How does a small helical protein hold on to a surface where a few greasy side chains lie among many charged ones? It has to cover the hydrophobic patch while giving each charge it buries a partner to replace the lost water. That is the problem this site on tRNA (guanine-N(7)-)-methyltransferase poses for a 65-residue minibinder.

Target sequence: MRHRKKSWTEKELSENNTLISDATEYKGKWKEFFGNDNPIHIEIGCGKGGFITELSKRNADINYIGIEREKEIMAIALKRSRENGIGKNVAFAVTDAANLTECFEKGEVERIYLNFSDPWHRRKKWAKKRLTYRTFLAVYEQIFPSKGELFLKTDNKVLFESSLNEIADRGWRLHNITFDLHNSDYEGNIMTEYEKRFSELGQPIYRLEGYFNED

Starting binder: MIEAFLREFGNDMEEIIIYLRAMRNYNYDLDDPEDRAEIREAAFIAAERNGYDGEELFRRFKASL

Every structure and every change in binding described here is a model's computed judgment, with nothing measured. Each candidate makes replacements in the parent sequence, the best binder so far.

What happens with I18H? In the binder's second helix, Ile18 rests against the target's Glu72, Ile73 and Ile76.

Prediction: Computed binding goes down sharply, and the binder has no reliable placement. A polar imidazole ring probably makes a poor neighbour for two isoleucines.

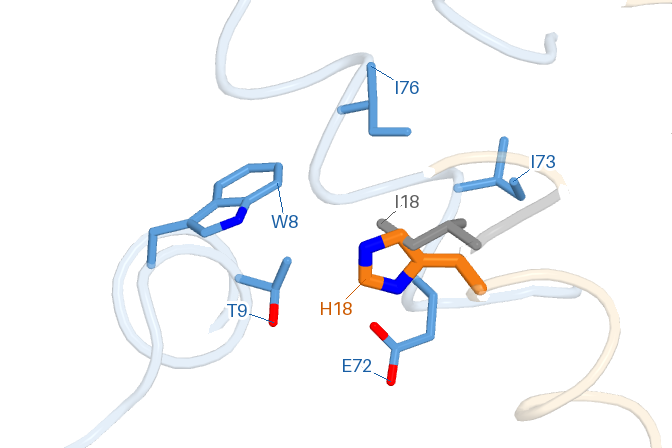
I18H, with the old side chain gray, the new one orange, and target Trp8, Thr9, Glu72, Ile73 and Ile76 blue. Here and below, any dashes link polar atoms that lie close in one sampled model; only those that persist from model to model count as bonds in the text.

What about removing two acids with E14T/D32L? Binder Glu14, in helix 2, hydrogen-bonds to target Trp8, while loop residue Asp32 forms a salt bridge with target Arg123.

Prediction: Predicted affinity is lower, and the docking is uncertain. Losing either polar contact could be responsible, and the pair does not tell us which.

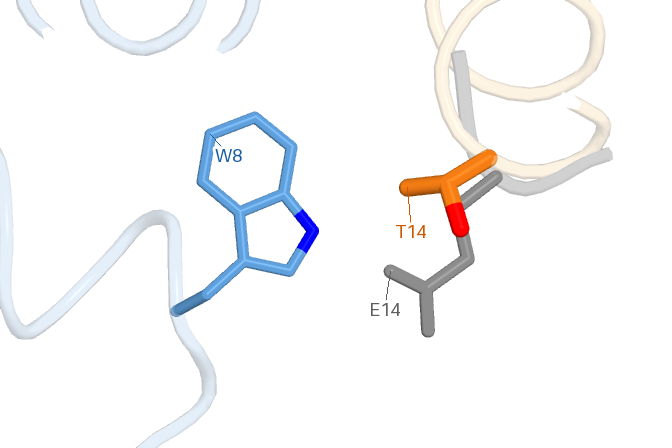
E14T beside target Trp8.

How does Y26N fare? Tyr26, in a binder loop, lies against the target's Arg69, Glu70, Asp118 and Trp120.

Prediction: This candidate has weaker predicted binding. No dependable complex emerges, but asparagine is presumably too small to cover the surface that the ring covers.

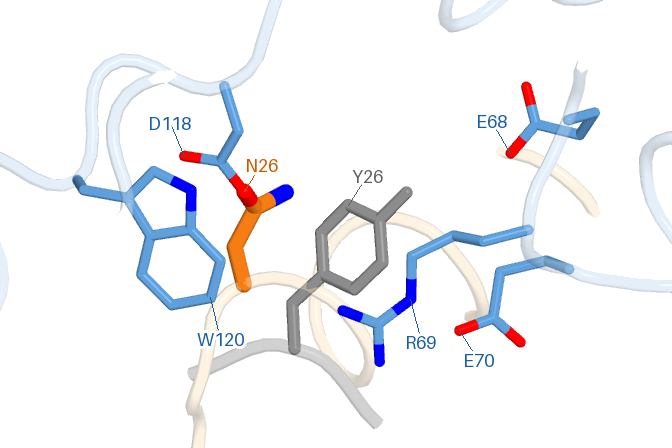
Y26N laid onto the parent's pose, near target Glu68, Arg69, Glu70, Asp118 and Trp120.

And if Y26E puts a carboxylate among those same neighbours?

Prediction: Predicted binding is far weaker, again without a settled pose. Besides losing the ring, this replacement probably brings negative charge too near target Glu70 and Asp118.

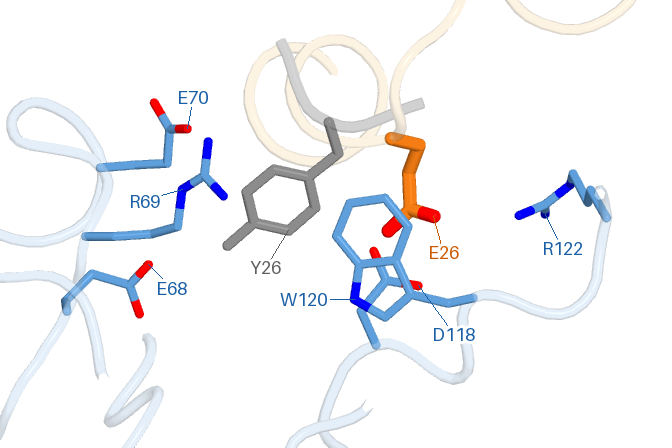
Y26E laid onto the parent's pose, with target residues including Glu70, Asp118 and Trp120.

What does a larger ring do in Y28W? The binder's loop residue Tyr28 leans on target Arg122.

Prediction: Computed binding is essentially unchanged, and the parent sequence stays. Trp28 keeps no consistent contact with the target, which suggests that the tyrosine's contact contributes little.

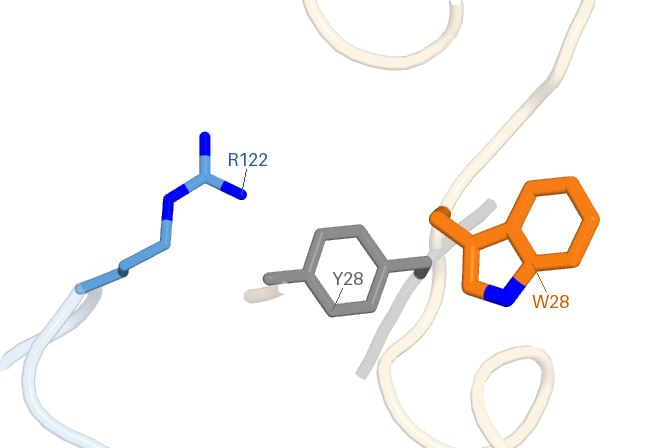
Y28W beside target Arg122.

Suppose we change two alanines with A4I/A22S? Binder Ala4, in helix 1, touches target Tyr194, and Ala22, in helix 2, touches target Ile73.

Prediction: Predicted affinity is much lower, with no trustworthy pose to inspect. Isoleucine may crowd the tyrosine, or serine may bury an unpaired hydroxyl, but the two effects cannot be separated.

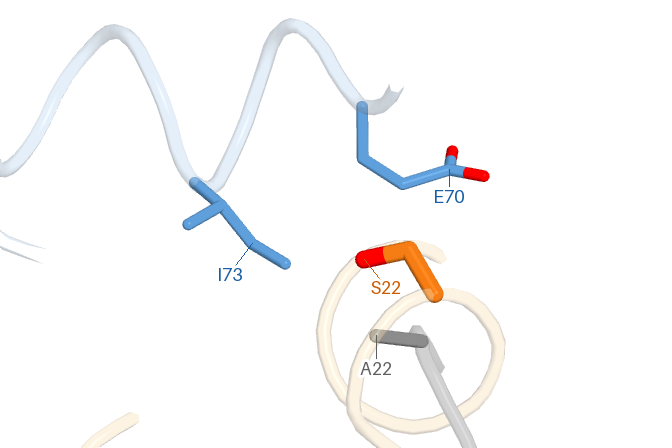
A22S near target Glu70 and Ile73.

What follows from F9K? Phe9, in the loop after the binder's first helix, sits against target Arg197.

Prediction: Computed binding goes up greatly, and this candidate becomes the parent sequence. Lys9 only grazes target Lys48, which hardly explains the gain. Nearby, binder Glu8 now meets target Glu193, and both Asn11 and the Gly10 backbone hydrogen-bond to target Arg80, although contacts with target Phe198, Ile73 and Arg69 are lost by binder Arg7, Ala22 and Tyr26 respectively. Removing the ring may let the loop settle differently.

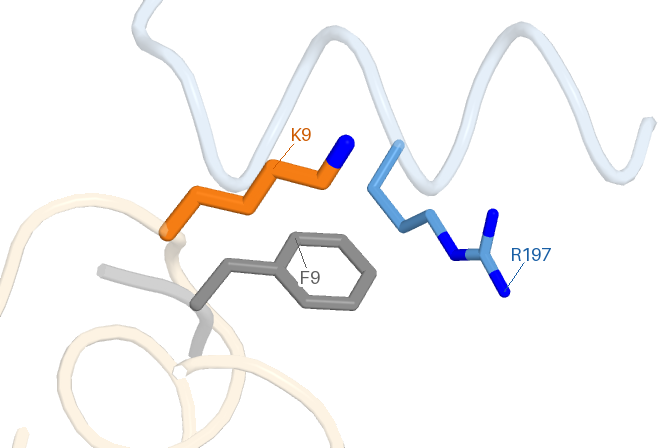
F9K with target Arg197.

In this new parent, Tyr28 still lies against target Arg122. What does an acid do there, in Y28E?

Prediction: Predicted affinity holds about level, and the replacement is not kept. Glu28 forms no lasting salt bridge or other target contact, while contacts elsewhere are both gained and lost. The position appears tolerant.

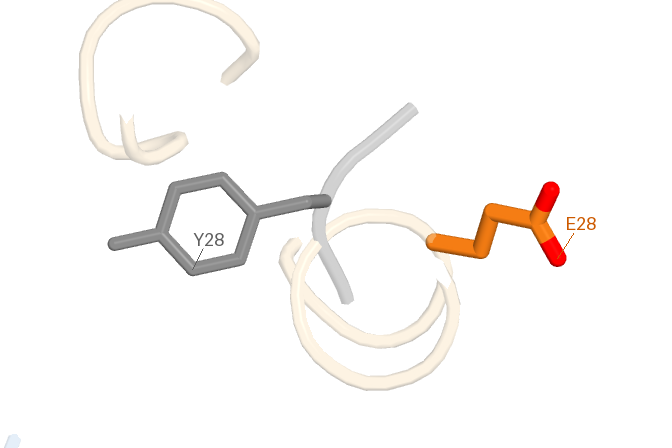
Y28E, with the old binder laid onto the new pose and no target residue close enough to draw.

How about I18T? Binder Ile18 now touches target Trp8 as well as Glu72, Ile73 and Ile76.

Prediction: Predicted binding is much weaker, and the binder cannot be placed with confidence. Threonine keeps the branched shape but is shorter and polar, so, as with histidine, the likely cost is lost hydrophobic contact.

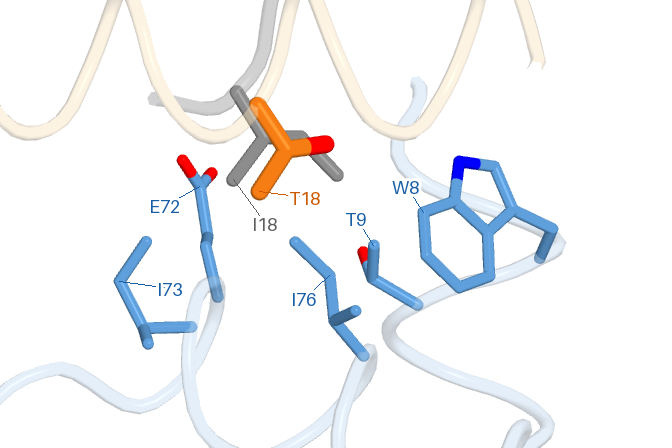
I18T among target Trp8, Thr9, Glu72, Ile73 and Ile76.

One turn along helix 2, binder Arg21 forms a salt bridge with target Glu72. Where does R21V take us?

Prediction: Computed binding goes down steeply, leaving no well-defined complex. Valine has neither the reach nor the charge to pair with the glutamate, which probably accounts for the fall.

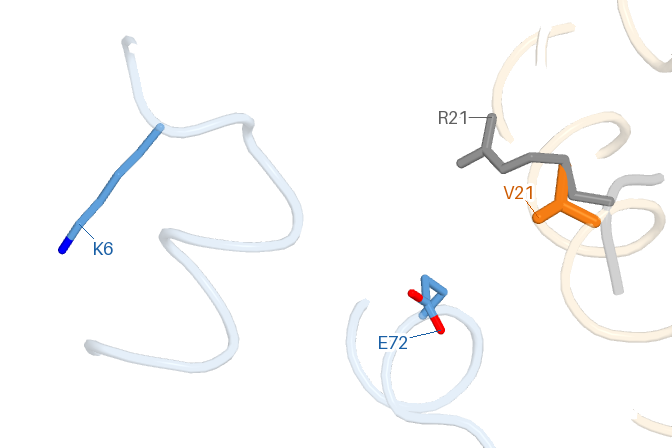
R21V near target Lys6 and Glu72.

Binder Glu14 both hydrogen-bonds to target Trp8 and lies against it. What if E14D shortens it by one carbon?

Prediction: There is no clear change in predicted affinity, so the parent keeps Glu14. Asp14 only brushes the tryptophan, but binder Glu15 now contacts that residue and may compensate.

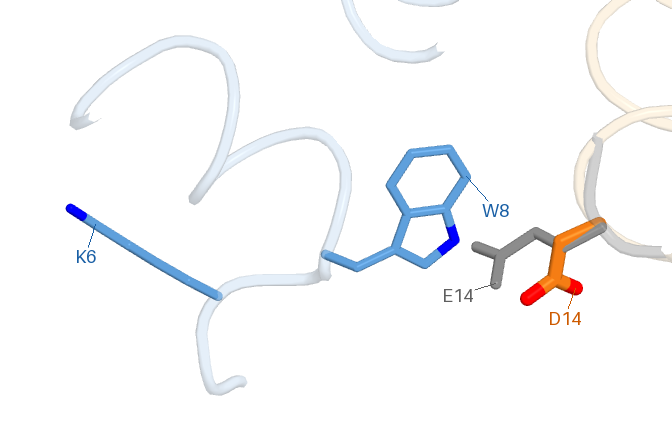
E14D near target Lys6 and Trp8.

What comes of trimming two side chains with N27G/D35A? Binder loop residue Asn27 touches target Trp120 and Trp126, and its backbone hydrogen-bonds to target Arg122. Asp35, in helix 3, forms a salt bridge with the same arginine.

Prediction: Predicted binding is stronger, and both replacements enter the parent sequence. Gly27 retains the backbone hydrogen bond, Ala35 has no regular target partner, and binder Glu14 loses its packing against target Trp8. These contacts do not explain the gain. Glycine might ease the loop's turn, but neither replacement is tested alone.

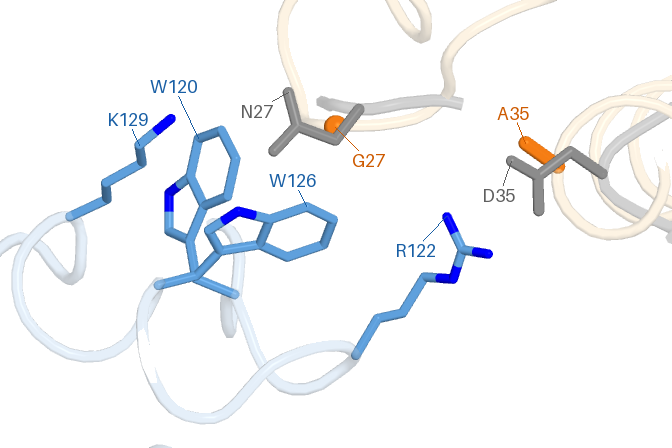
N27G/D35A with target Trp120, Arg122, Trp126 and Lys129.

Back in helix 1, binder Phe5 rests on target Lys48. What is the effect of F5L?

Prediction: Predicted affinity is higher, and the replacement is carried forward. Leu5 reaches target Gly47 and Ile73 as well as Lys48, which binder Tyr19 now touches too. Binder Asn11 and Asp12 lose their polar links to target Arg80 and Lys79. The branched leucine probably fits this corner more snugly than a flat ring.

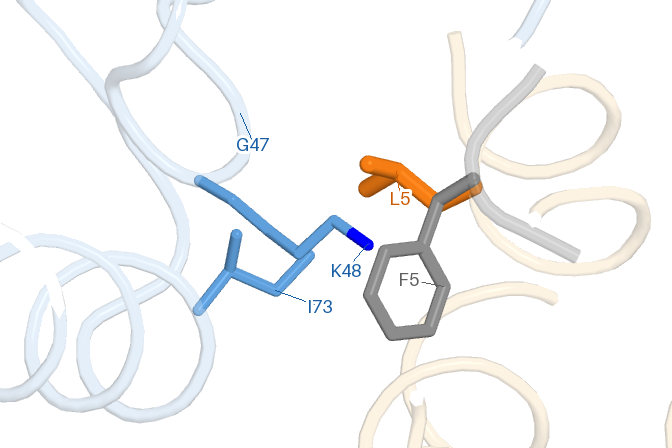
F5L against target Gly47, Lys48 and Ile73.

How does this parent respond to A4I/I18H? Its Ala4 still meets target Tyr194, and its Ile18 covers target Glu72, Ile73 and Ile76.

Prediction: The result is far lower predicted affinity and no reliable pose. I18H alone has a similar effect in the starting binder and may suffice here, so the role of A4I remains unresolved.

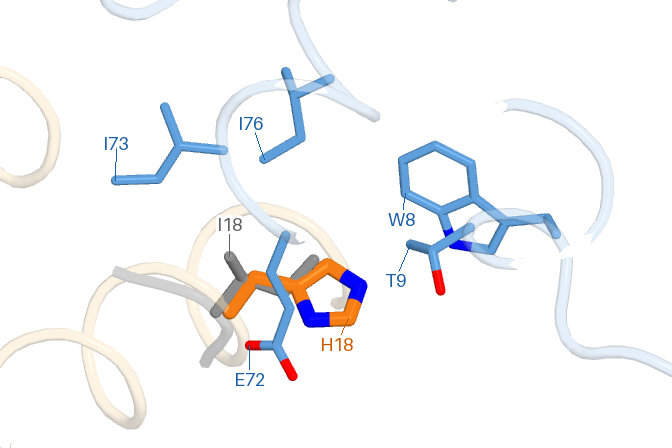
I18H surrounded by target Trp8, Thr9, Glu72, Ile73 and Ile76.

What would you expect of E8W? Binder loop residue Glu8 pairs with the charge of target Lys48, lies along Glu193 and Tyr194, and hydrogen-bonds to the backbone of that tyrosine.

Prediction: Computed binding goes down. Trp8 of the binder lies against target Tyr194 and Arg197, and binder Glu15 trades its salt bridge with target Lys79 for one with Lys48. New polar links to target Asp118 and Asp155 also appear, but apparently do not repay the loss of the carboxylate's interactions.

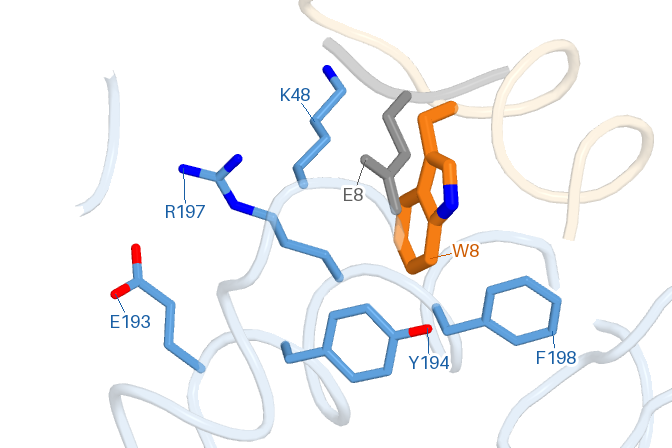
E8W with target Lys48, Glu193, Tyr194, Arg197 and Phe198.

What if Y26R/Y28I replaces both loop tyrosines? Binder Tyr26 contacts target Asp118 and Trp120, and Tyr28 contacts target Arg122.

Prediction: Predicted binding comes out weaker. Arg26 forms a salt bridge with Asp118 and still touches Trp120, while Ile28 finds no steady partner. Binder Glu15, Tyr19 and Asn25 each lose a target contact. Since position 28 tolerates other replacements, losing the ring at 26 is the likelier cause, though the pair cannot prove it.

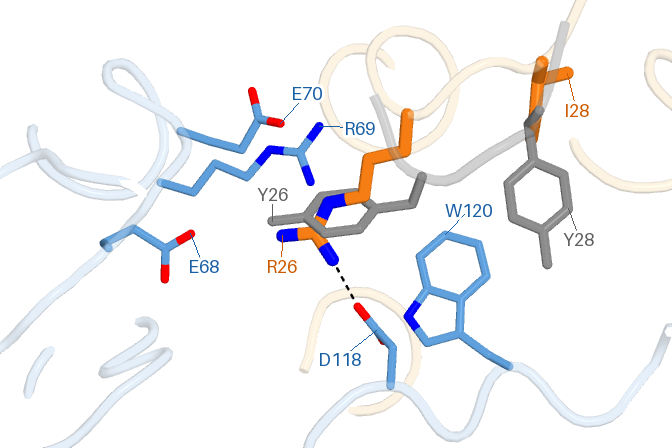
Y26R/Y28I, with the old binder laid onto the new pose, near target Glu68, Arg69, Glu70, Asp118 and Trp120.

The best candidate overall carries F5L/F9K/N27G/D35A, and its predicted binding is far stronger than that of the starting binder.

Its sequence: MIEALLREKGNDMEEIIIYLRAMRNYGYDLDDPEARAEIREAAFIAAERNGYDGEELFRRFKASL

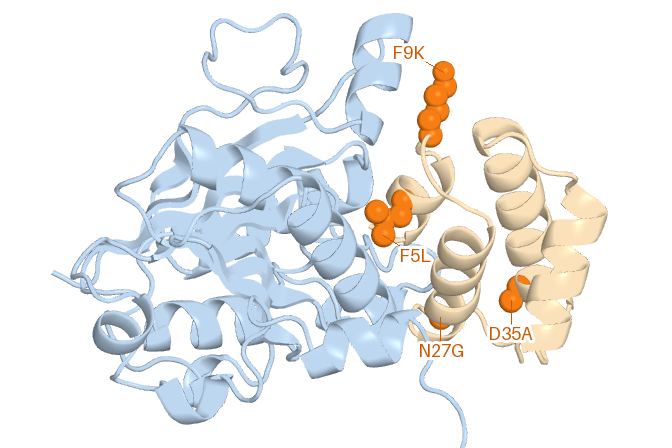
The whole final complex, target pale blue and binder pale orange, with side chains that differ from the start as orange spheres.

So what does this target want from a binder? The predictions favor a hydrophobic centre, with binder Ile18 and Tyr19 over target Ile73 and Ile76, and Leu5 beside target Gly47, Lys48 and Ile73. Around it they favor matched charges, notably binder Arg21 for target Glu72 and binder Glu8 for target Lys48, along with an aromatic Tyr26 against target Trp120.

They also prefer lysine to phenylalanine at binder position 9, and Gly27 together with Ala35, although these residues offer the target little side-chain contact. Position 28 is permissive, and position 14 accepts either acid. The computed results argue against polar residues at 18, giving up the charge at 8 or 21, changing Ala4 and Ala22 together to isoleucine and serine, and replacing the ring at 26, above all with an acid.